# Designing a minibinder against Sm D2

A cysteine sits among proline, valine and isoleucine side chains at this site on Sm D2, a small nuclear ribonucleoprotein from the beetle family Tenebrionidae. Every structure and outcome here is computed, and none comes from a binding measurement.

Target sequence: MALTKPKSEMTAEELQMREEEEFNTGPLSVLTQSVKNNTQVLINCRNNKKLLGRVKAFDRHCNIVLENVKEMWTELPRPGKGKKKAKPVNKDRFISKMFLRGDAVIIVVRNPLATAS

Starting binder, 70 residues: GLLIPLPGGYTLVLFRRPRSDAEREEFYREAEDLLRIYVRIVMEARGDYSEEEVERFMREFREELEEALQ

The predicted pose of the binder on its target:
Amino acid sequence: MALTKPKSEMTAEELQMREEEEFNTGPLSVLTQSVKNNTQVLINCRNNKKLLGRVKAFDRHCNIVLENVKEMWTELPRPGKGKKKAKPVNKDRFISKMFLRGDAVIIVVRNPLATAS
Amino acid sequence: GLLIPLPGGYTLVLFRRPRSDAEREEFYREAEDLLRIYVRIVMEARGDYSEEEVERFMREFREELEEALQ
Repeated sequence: MALTKPKSEMTAEELQMREEEEFNTGPLSVLTQSVKNNTQVLINCRNNKKLLGRVKAFDRHCNIVLENVKEMWTELPRPGKGKKKAKPVNKDRFISKMFLRGDAVIIVVRNPLATAS
Repeated sequence: GLLIPLPGGYTLVLFRRPRSDAEREEFYREAEDLLRIYVRIVMEARGDYSEEEVERFMREFREELEEALQ
């Protein structure tokens, strides 16, 4: 017996309720919480960059507007032949506001930073 | 997607489930790296940074990640 029904059989009200449930309990809830509580998230993107920022807005496709972003990445300097001590260099920059396509988002981590007890 | 609640109030979300053992190992490594950075950021912001505490969190995170990514 099917416990959920296809979208084509749902009313507009049923679809809206399902979307709200997904935003509050599904994977996108991490973004909902960031908007609601004004907390930072750390995002791993497909281009090997990490973004630490606050979610201003997002949609169901995980397209995100971020604010006060610290973009972080690591560069590997090109070693000369015979040199063994080429160490990775950590880089960052500040971006006041940016748009991130949902297909670039791999991992999101949220912290409870503002909630001390 | 896969939502993984973690100790200390952290939550990690993976927006695509891995399709192979190789992808799973890559996600595991990336998740560990991301969490270590984030724990350090949070602890520095609180003024109580300690590598001992970071490693304690990472040990707990690894257990949860391994189970969730099976």

The binder's second strand pairs with the target strand running from Ile106 to Arg110, while its first helix lies across target Leu42, Asn44 and Lys50. Each step mutates the reference, the best binder so far, and is compared with it.

## Step 1: Leu3Ala

What does Leu3Ala do to predicted binding?

Result: It impairs predicted binding and is dropped. Leu3, in the binder's first strand, only grazes target Thr25, Gly26, Pro27 and Ser29, yet the alanine variant cannot be placed reliably. Such light contacts do not explain the loss.

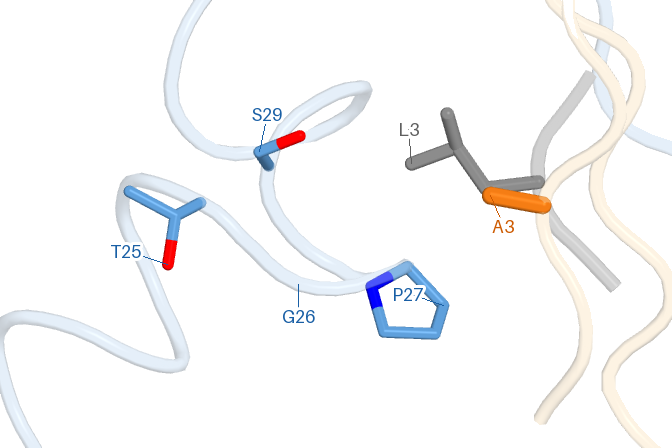
Leu3Ala near target Thr25, Gly26, Pro27 and Ser29, with the old side chain gray, the new one orange and target residues blue. Throughout, dashed lines are the polar contacts of just the one model drawn; the description keeps to bonds found in a majority of the models.

## Step 2: Phe15Trp + Arg46Met

Is it true that Phe15Trp + Arg46Met would impair modelled recognition of the target?

Result: True; modelled recognition suffers greatly, and the reference stands. Binder Phe15, just past the second strand, rests against target Pro27, Cys62, Val105 and Val108. The binder's helical Arg46 has no steady partner. The variant's position is uncertain, and neither mutation can be blamed separately.

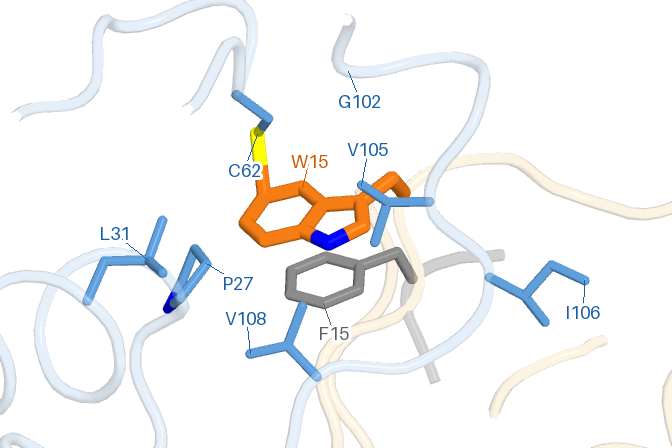
Phe15Trp among target Pro27, Cys62, Val105, Ile106 and Val108.

## Step 3: Phe15Leu + Val42Leu

Does Phe15Leu + Val42Leu favour or disfavour binding in the prediction?

Result: It strongly disfavours predicted binding and is discarded. Leucine removes the binder's ring from beside target Cys62, while binder Val42, in the helix, has no consistent contact to lose. No dependable arrangement emerges. An underfilled pocket is plausible, but the mutations are not separated.

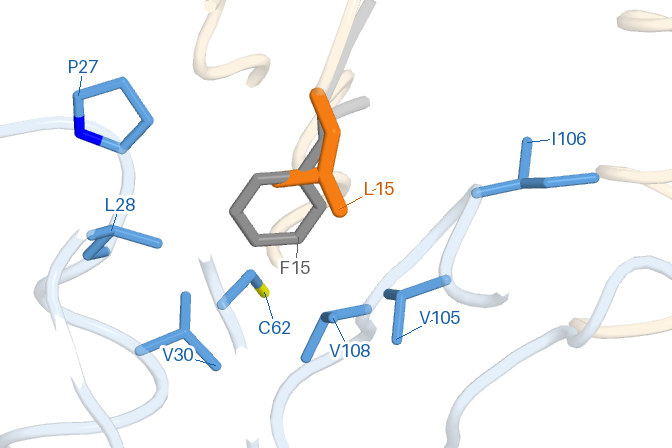
Phe15Leu among target Pro27, Cys62, Val105 and Val108.

## Step 4: Leu12Tyr

Is Leu12Tyr expected to weaken or strengthen the association?

Result: It is expected to weaken it sharply, so leucine stays. Leu12 projects from the binder's second strand onto target Ile107 and Val109. The tyrosine variant has no trustworthy placement, perhaps because this nonpolar spot suits leucine's shape closely.

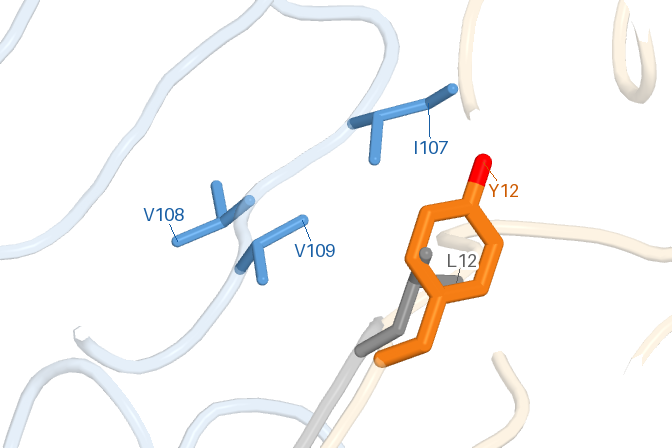
Leu12Tyr beside target Ile107, Val108 and Val109.

## Step 5: Tyr10Lys

Is Tyr10Lys likely to improve, impair or maintain computed binding?

Result: It likely impairs computed binding severely and is set aside. Tyr10, in the binder's second strand, leans on target Asn111. With lysine the complex is poorly defined, possibly because a flexible, charged chain cannot replace the ring's flat surface.

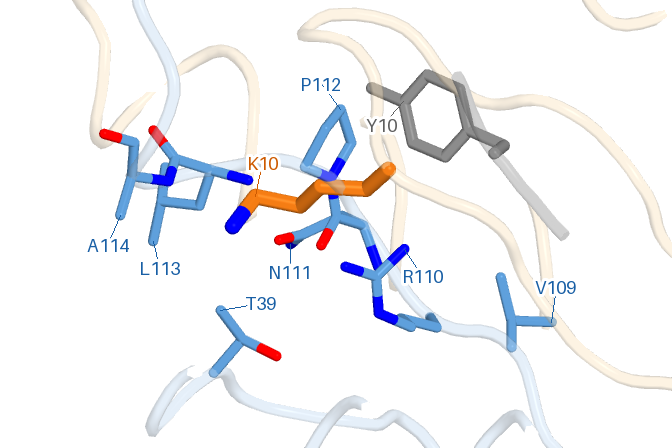
Tyr10Lys laid onto the earlier design's pose, near target Arg110, Asn111 and Pro112.

## Step 6: Gly8Tyr

Could Gly8Tyr weaken the predicted interaction?

Result: Unlikely; it is predicted to strengthen it greatly and becomes the reference. Gly8, in the loop before the binder's second strand, has no steady target contact. Tyr8 makes a backbone hydrogen bond to target Asn111. Replacing flexible glycine may settle the loop, since no ring contact accounts for the gain.

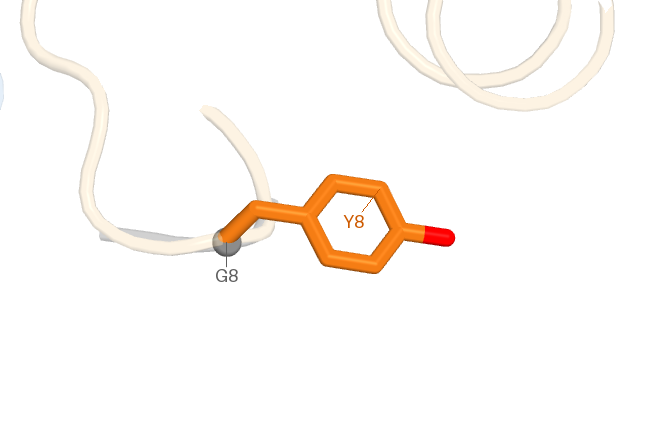
Gly8Tyr, with no target residue close enough to be drawn.

## Step 7: Gly9Asn + Glu30Met

How does Gly9Asn + Glu30Met affect modelled binding?

Result: It enhances modelled binding, and both mutations carry forward. Binder Gly9 only brushes target residues 110 to 112, whereas Asn9 reaches target Leu113. In the binder's helix, Glu30 now skims target Asn44, Ile106 and Ile107, whereas Met30 settles against Asn44 and Ile106. Binder Leu34 also gains target Ile43. Methionine plausibly suits an isoleucine neighbour better than a charge does, but the credit cannot be divided.

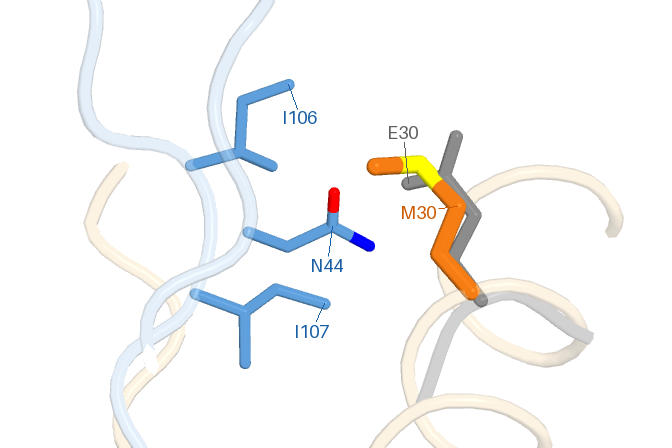
Glu30Met beside target Asn44, Ile106 and Ile107.

## Step 8: Leu34Asp

Would it be true to say that Leu34Asp impairs predicted recognition?

Result: Not true; predicted recognition improves, and this variant becomes the reference. The binder's helical Leu34 touches target Leu42, Ile43, Asn44, Lys50, Ile107 and Val109. Asp34 gives up the isoleucines and valine, but hydrogen-bonds to Asn44 and forms a salt bridge with Lys50. Satisfying these polar neighbours apparently outweighs the lost packing.

Elsewhere, binder Asn9 and Tyr38 gain hydrogen bonds to target Asn111, and Tyr38 reaches target Val41. Binder Asn9 leaves target Leu113, and binder Met30 leaves target Asn44.

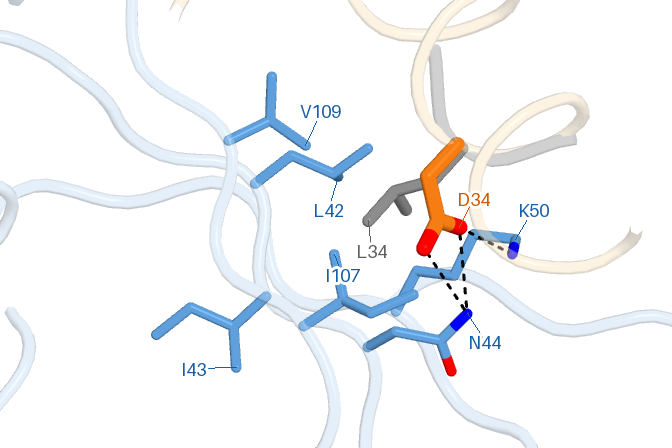
Leu34Asp among target Leu42, Asn44, Lys50, Ile107 and Val109.

## Step 9: Val13Leu

Is modelled binding favoured or disfavoured by Val13Leu?

Result: Modelled binding is heavily disfavoured, so valine remains. Binder Val13 touches target Pro27 and Val30 and pairs its backbone with target Val108. Leucine keeps all this and adds packing against Val108. However, binder Phe15 loses target Leu28 and Cys62, and binder Asn9 loses its bond to target Asn111. The longer side chain may displace the strand.

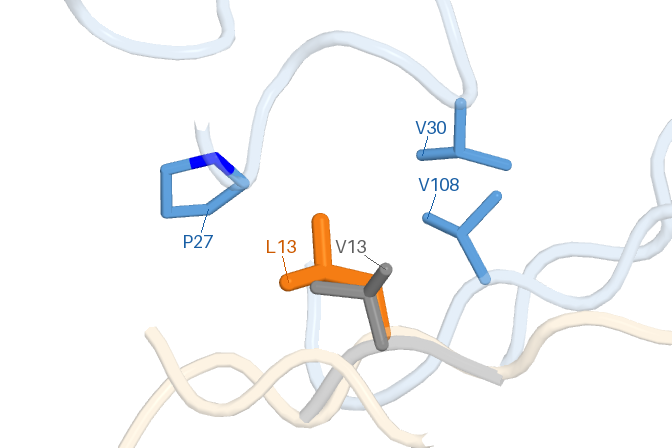
Val13Leu against target Pro27, Val30 and Val108.

## Step 10: Val13Ile

Does Val13Ile weaken or strengthen the computed association?

Result: It weakens the computed association and is not kept. Isoleucine retains valine's contacts, but the bond from binder Asn9 to target Asn111 disappears. It costs less than leucine, perhaps because it shares valine's strand-friendly branching, yet even one extra carbon seems unwelcome.

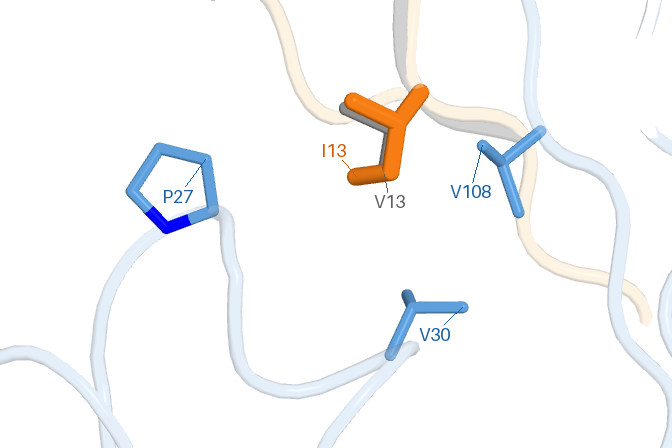
Val13Ile against target Pro27, Val30 and Val108.

## Step 11: Phe15Tyr

Should Phe15Tyr improve, impair or maintain predicted binding?

Result: It should impair predicted binding badly, so phenylalanine stays. Tyrosine keeps most of the ring's contacts and hydrogen-bonds to the backbone of target Pro27, but loses target Leu28. Binder Leu14 gains target Ile106, while binder Asn9, Tyr38 and Arg46 lose links to target Asn111, Val41 and Leu113, respectively. Accommodating the hydroxyl may shift the whole interface.

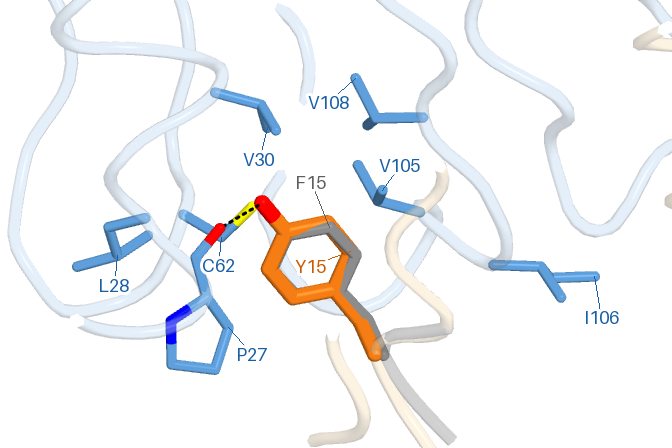
Phe15Tyr among target Pro27, Leu28, Cys62, Val105 and Val108.

## Step 12: Asp33Glu

Could Asp33Glu weaken the modelled interaction?

Result: Unlikely; the modelled interaction stays similar, and the reference is unchanged. Either acid on the binder's helix forms a salt bridge with target Lys50, and glutamate also lies against it. Charge seems to matter more here than length.

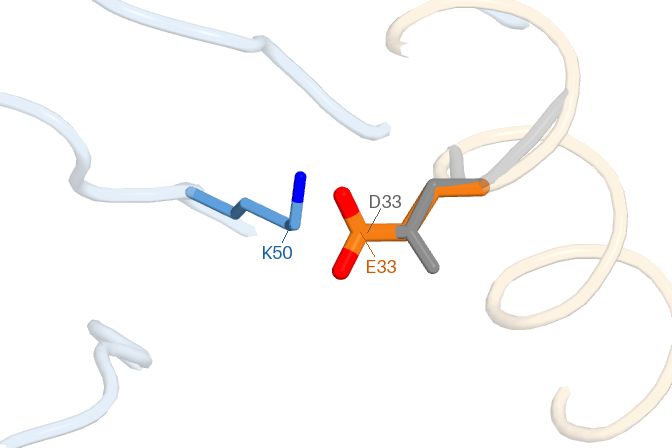
Asp33Glu beside target Lys50.

## Step 13: Leu12Met + Leu14Ile

What effect does Leu12Met + Leu14Ile have on computed binding?

Result: It greatly impairs computed binding and is dropped. Both binder leucines sit in the second strand and touch target Ile107, with Leu12 also covering target Val109. The variant cannot be positioned with confidence. Both replacements are nonpolar, which points to shape, though either could be responsible.

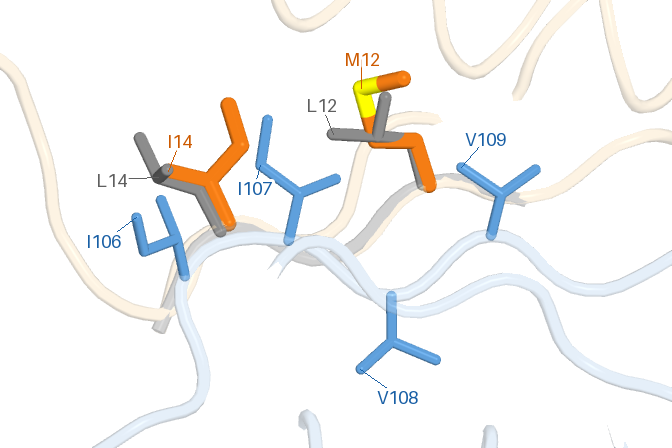
Leu12Met + Leu14Ile along target Ile106, Ile107, Val108 and Val109.

## Step 14: Phe15Thr + Met30Leu

True or false: would Phe15Thr + Met30Leu impair predicted recognition?

Result: True; predicted recognition falls steeply, and neither mutation is kept. Small, polar threonine replaces the binder's ring beside target Cys62, while branched leucine replaces its methionine against target Ile106. No reliable complex results. Losing the ring is a plausible cause, but it is not isolated.

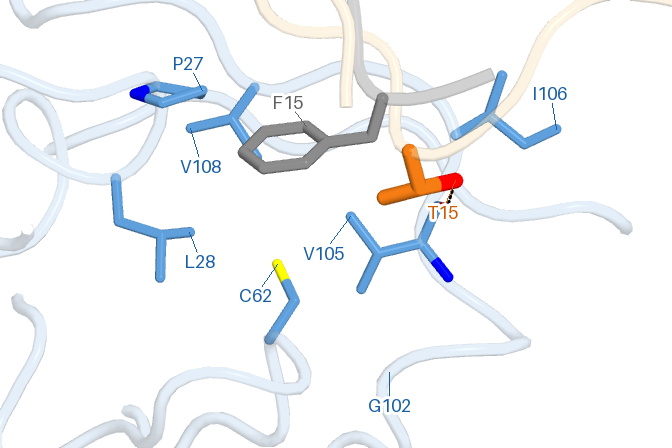
Phe15Thr among target Pro27, Leu28, Cys62, Val105 and Val108.

## Step 15: Phe15Trp

Does Phe15Trp alone favour or disfavour computed binding?

Result: It strongly disfavours computed binding and is discarded. Tryptophan still touches target Cys62 and Val105 but loses Pro27, Leu28, Ile106 and Val108. Its backbone bond moves from target Ile106 to Val105, suggesting that the larger ring fits poorly and disturbs strand pairing. This mutation may also have sufficed to cause the loss in step 2.

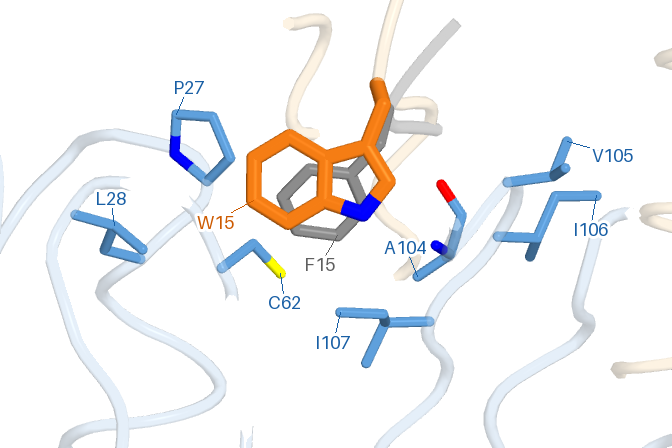
Phe15Trp near target Pro27, Cys62, Val105 and Ile106.

## Step 16: Tyr38Val

Is the predicted association weaker or stronger with Tyr38Val?

Result: The predicted association is weaker, so tyrosine remains. The binder's helical Tyr38 hydrogen-bonds to the backbone of target Gln40 and Asn111 and touches target Val41, Leu42, Leu52, Val109 to Asn111, and Ala114. Valine keeps only the packing with Leu42, Val109 and Asn111, probably for lack of reach and a hydroxyl.

Binder Tyr8 and Asn9 also lose their bonds to target Asn111, and binder Thr11 leaves target Val30. New contacts from binder Leu14 to target Ile106 and binder Met30 to target Asn44 do not compensate.

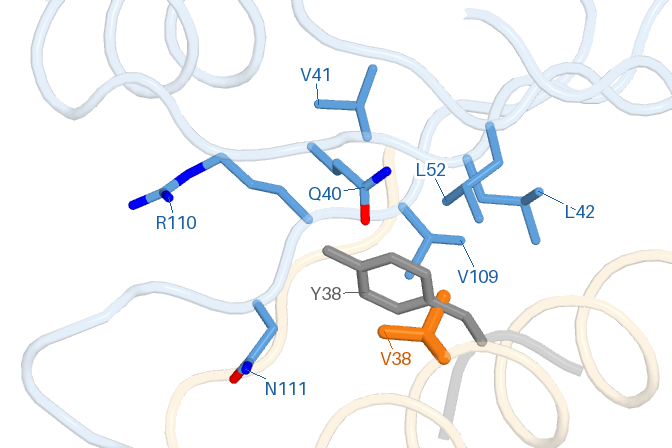
Tyr38Val among target Gln40, Leu42, Leu52, Val109 and Asn111.

## Step 17: Tyr38His

Is Tyr38His expected to improve, impair or maintain binding?

Result: It is expected to impair binding severely and is set aside. The variant has no dependable placement. Histidine may be too short to reproduce tyrosine's hydrogen bonds and, unlike valine, too polar for target Leu42 and Val109.

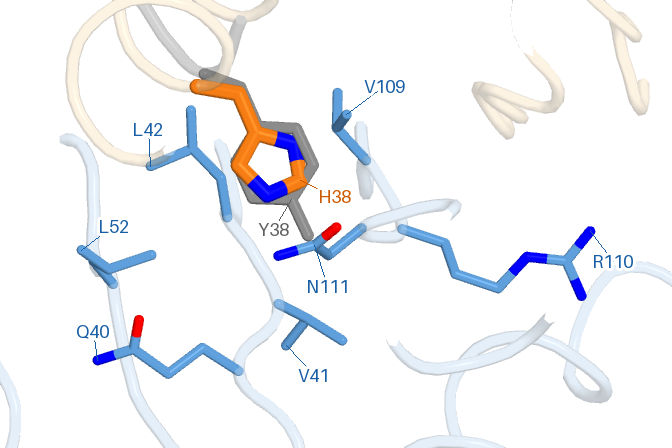
Tyr38His among target Gln40, Leu42, Leu52, Val109 and Asn111.

## Step 18: Leu14Gln

Might Leu14Gln weaken the computed interaction?

Result: Yes, it likely weakens the computed interaction a great deal, so leucine stays. Binder Leu14 lies against target Ile107, and with glutamine the arrangement becomes uncertain. A polar amide is presumably a poor partner for this hydrocarbon surface.

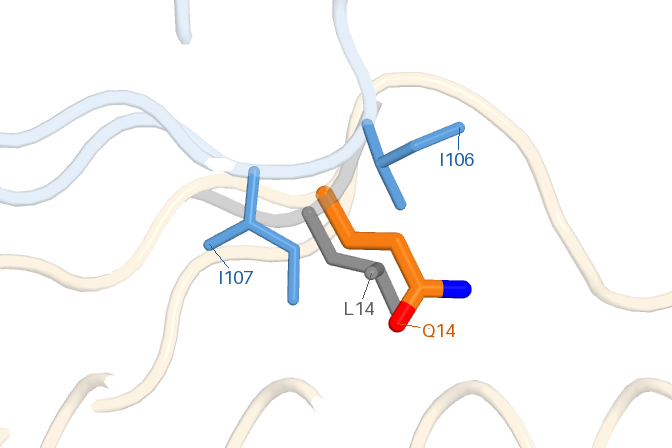
Leu14Gln beside target Ile106 and Ile107.

## Step 19: Leu12Met

What does Leu12Met alone do to modelled binding?

Result: It sharply impairs modelled binding and is not kept. Methionine still touches target Ile107 and Val109, although binder Asn9 loses its bond to target Asn111. The contacts hardly explain so large a drop. Together with tyrosine in step 4, it suggests a preference for leucine's compact, branched shape.

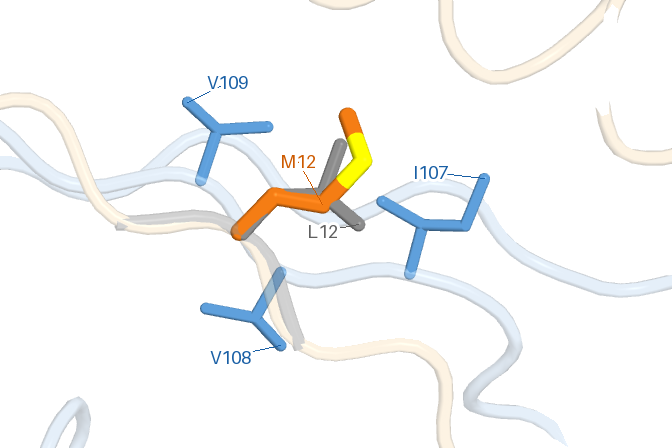
Leu12Met beside target Ile107, Val108 and Val109.

## The final design: Gly8Tyr + Gly9Asn + Glu30Met + Leu34Asp

The best design comes from step 8. It is predicted to bind far better than the start, and its interface is modelled with confidence.

Final sequence: GLLIPLPYNYTLVLFRRPRSDAEREEFYRMAEDDLRIYVRIVMEARGDYSEEEVERFMREFREELEEALQ

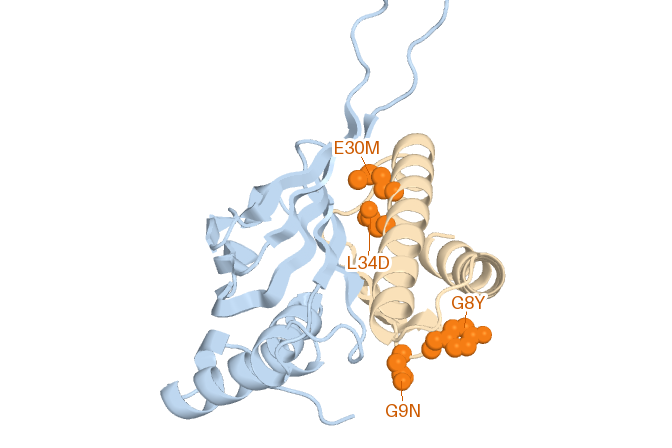
The whole final complex, with the target pale blue, the binder pale orange and the side chains that differ from the start as orange spheres.

## What does this target want from a binder?

The predictions favour a binder strand whose residues 11, 13 and 15 pair their backbones with target Arg110, Val108 and Ile106. They favour leucines at binder positions 12 and 14 over target Ile107, a small valine at 13, and phenylalanine at 15 beside target Pro27 and Cys62. Near target Asn111, they favour Tyr10 and a binder loop carrying Tyr8 and Asn9.

On the binder's helix, they favour acids at 33 and 34 facing target Lys50, and tyrosine at 38 for both packing and hydrogen bonding. Met30 against target Ile106 is supported only jointly with Asn9.

They disfavour extra bulk at binder positions 13 and 15, glutamine at 14, lysine at 10, smaller residues at 3 and 38, and even a conservative swap at 12. An added contact does not guarantee better predicted binding when others are lost to make room for it.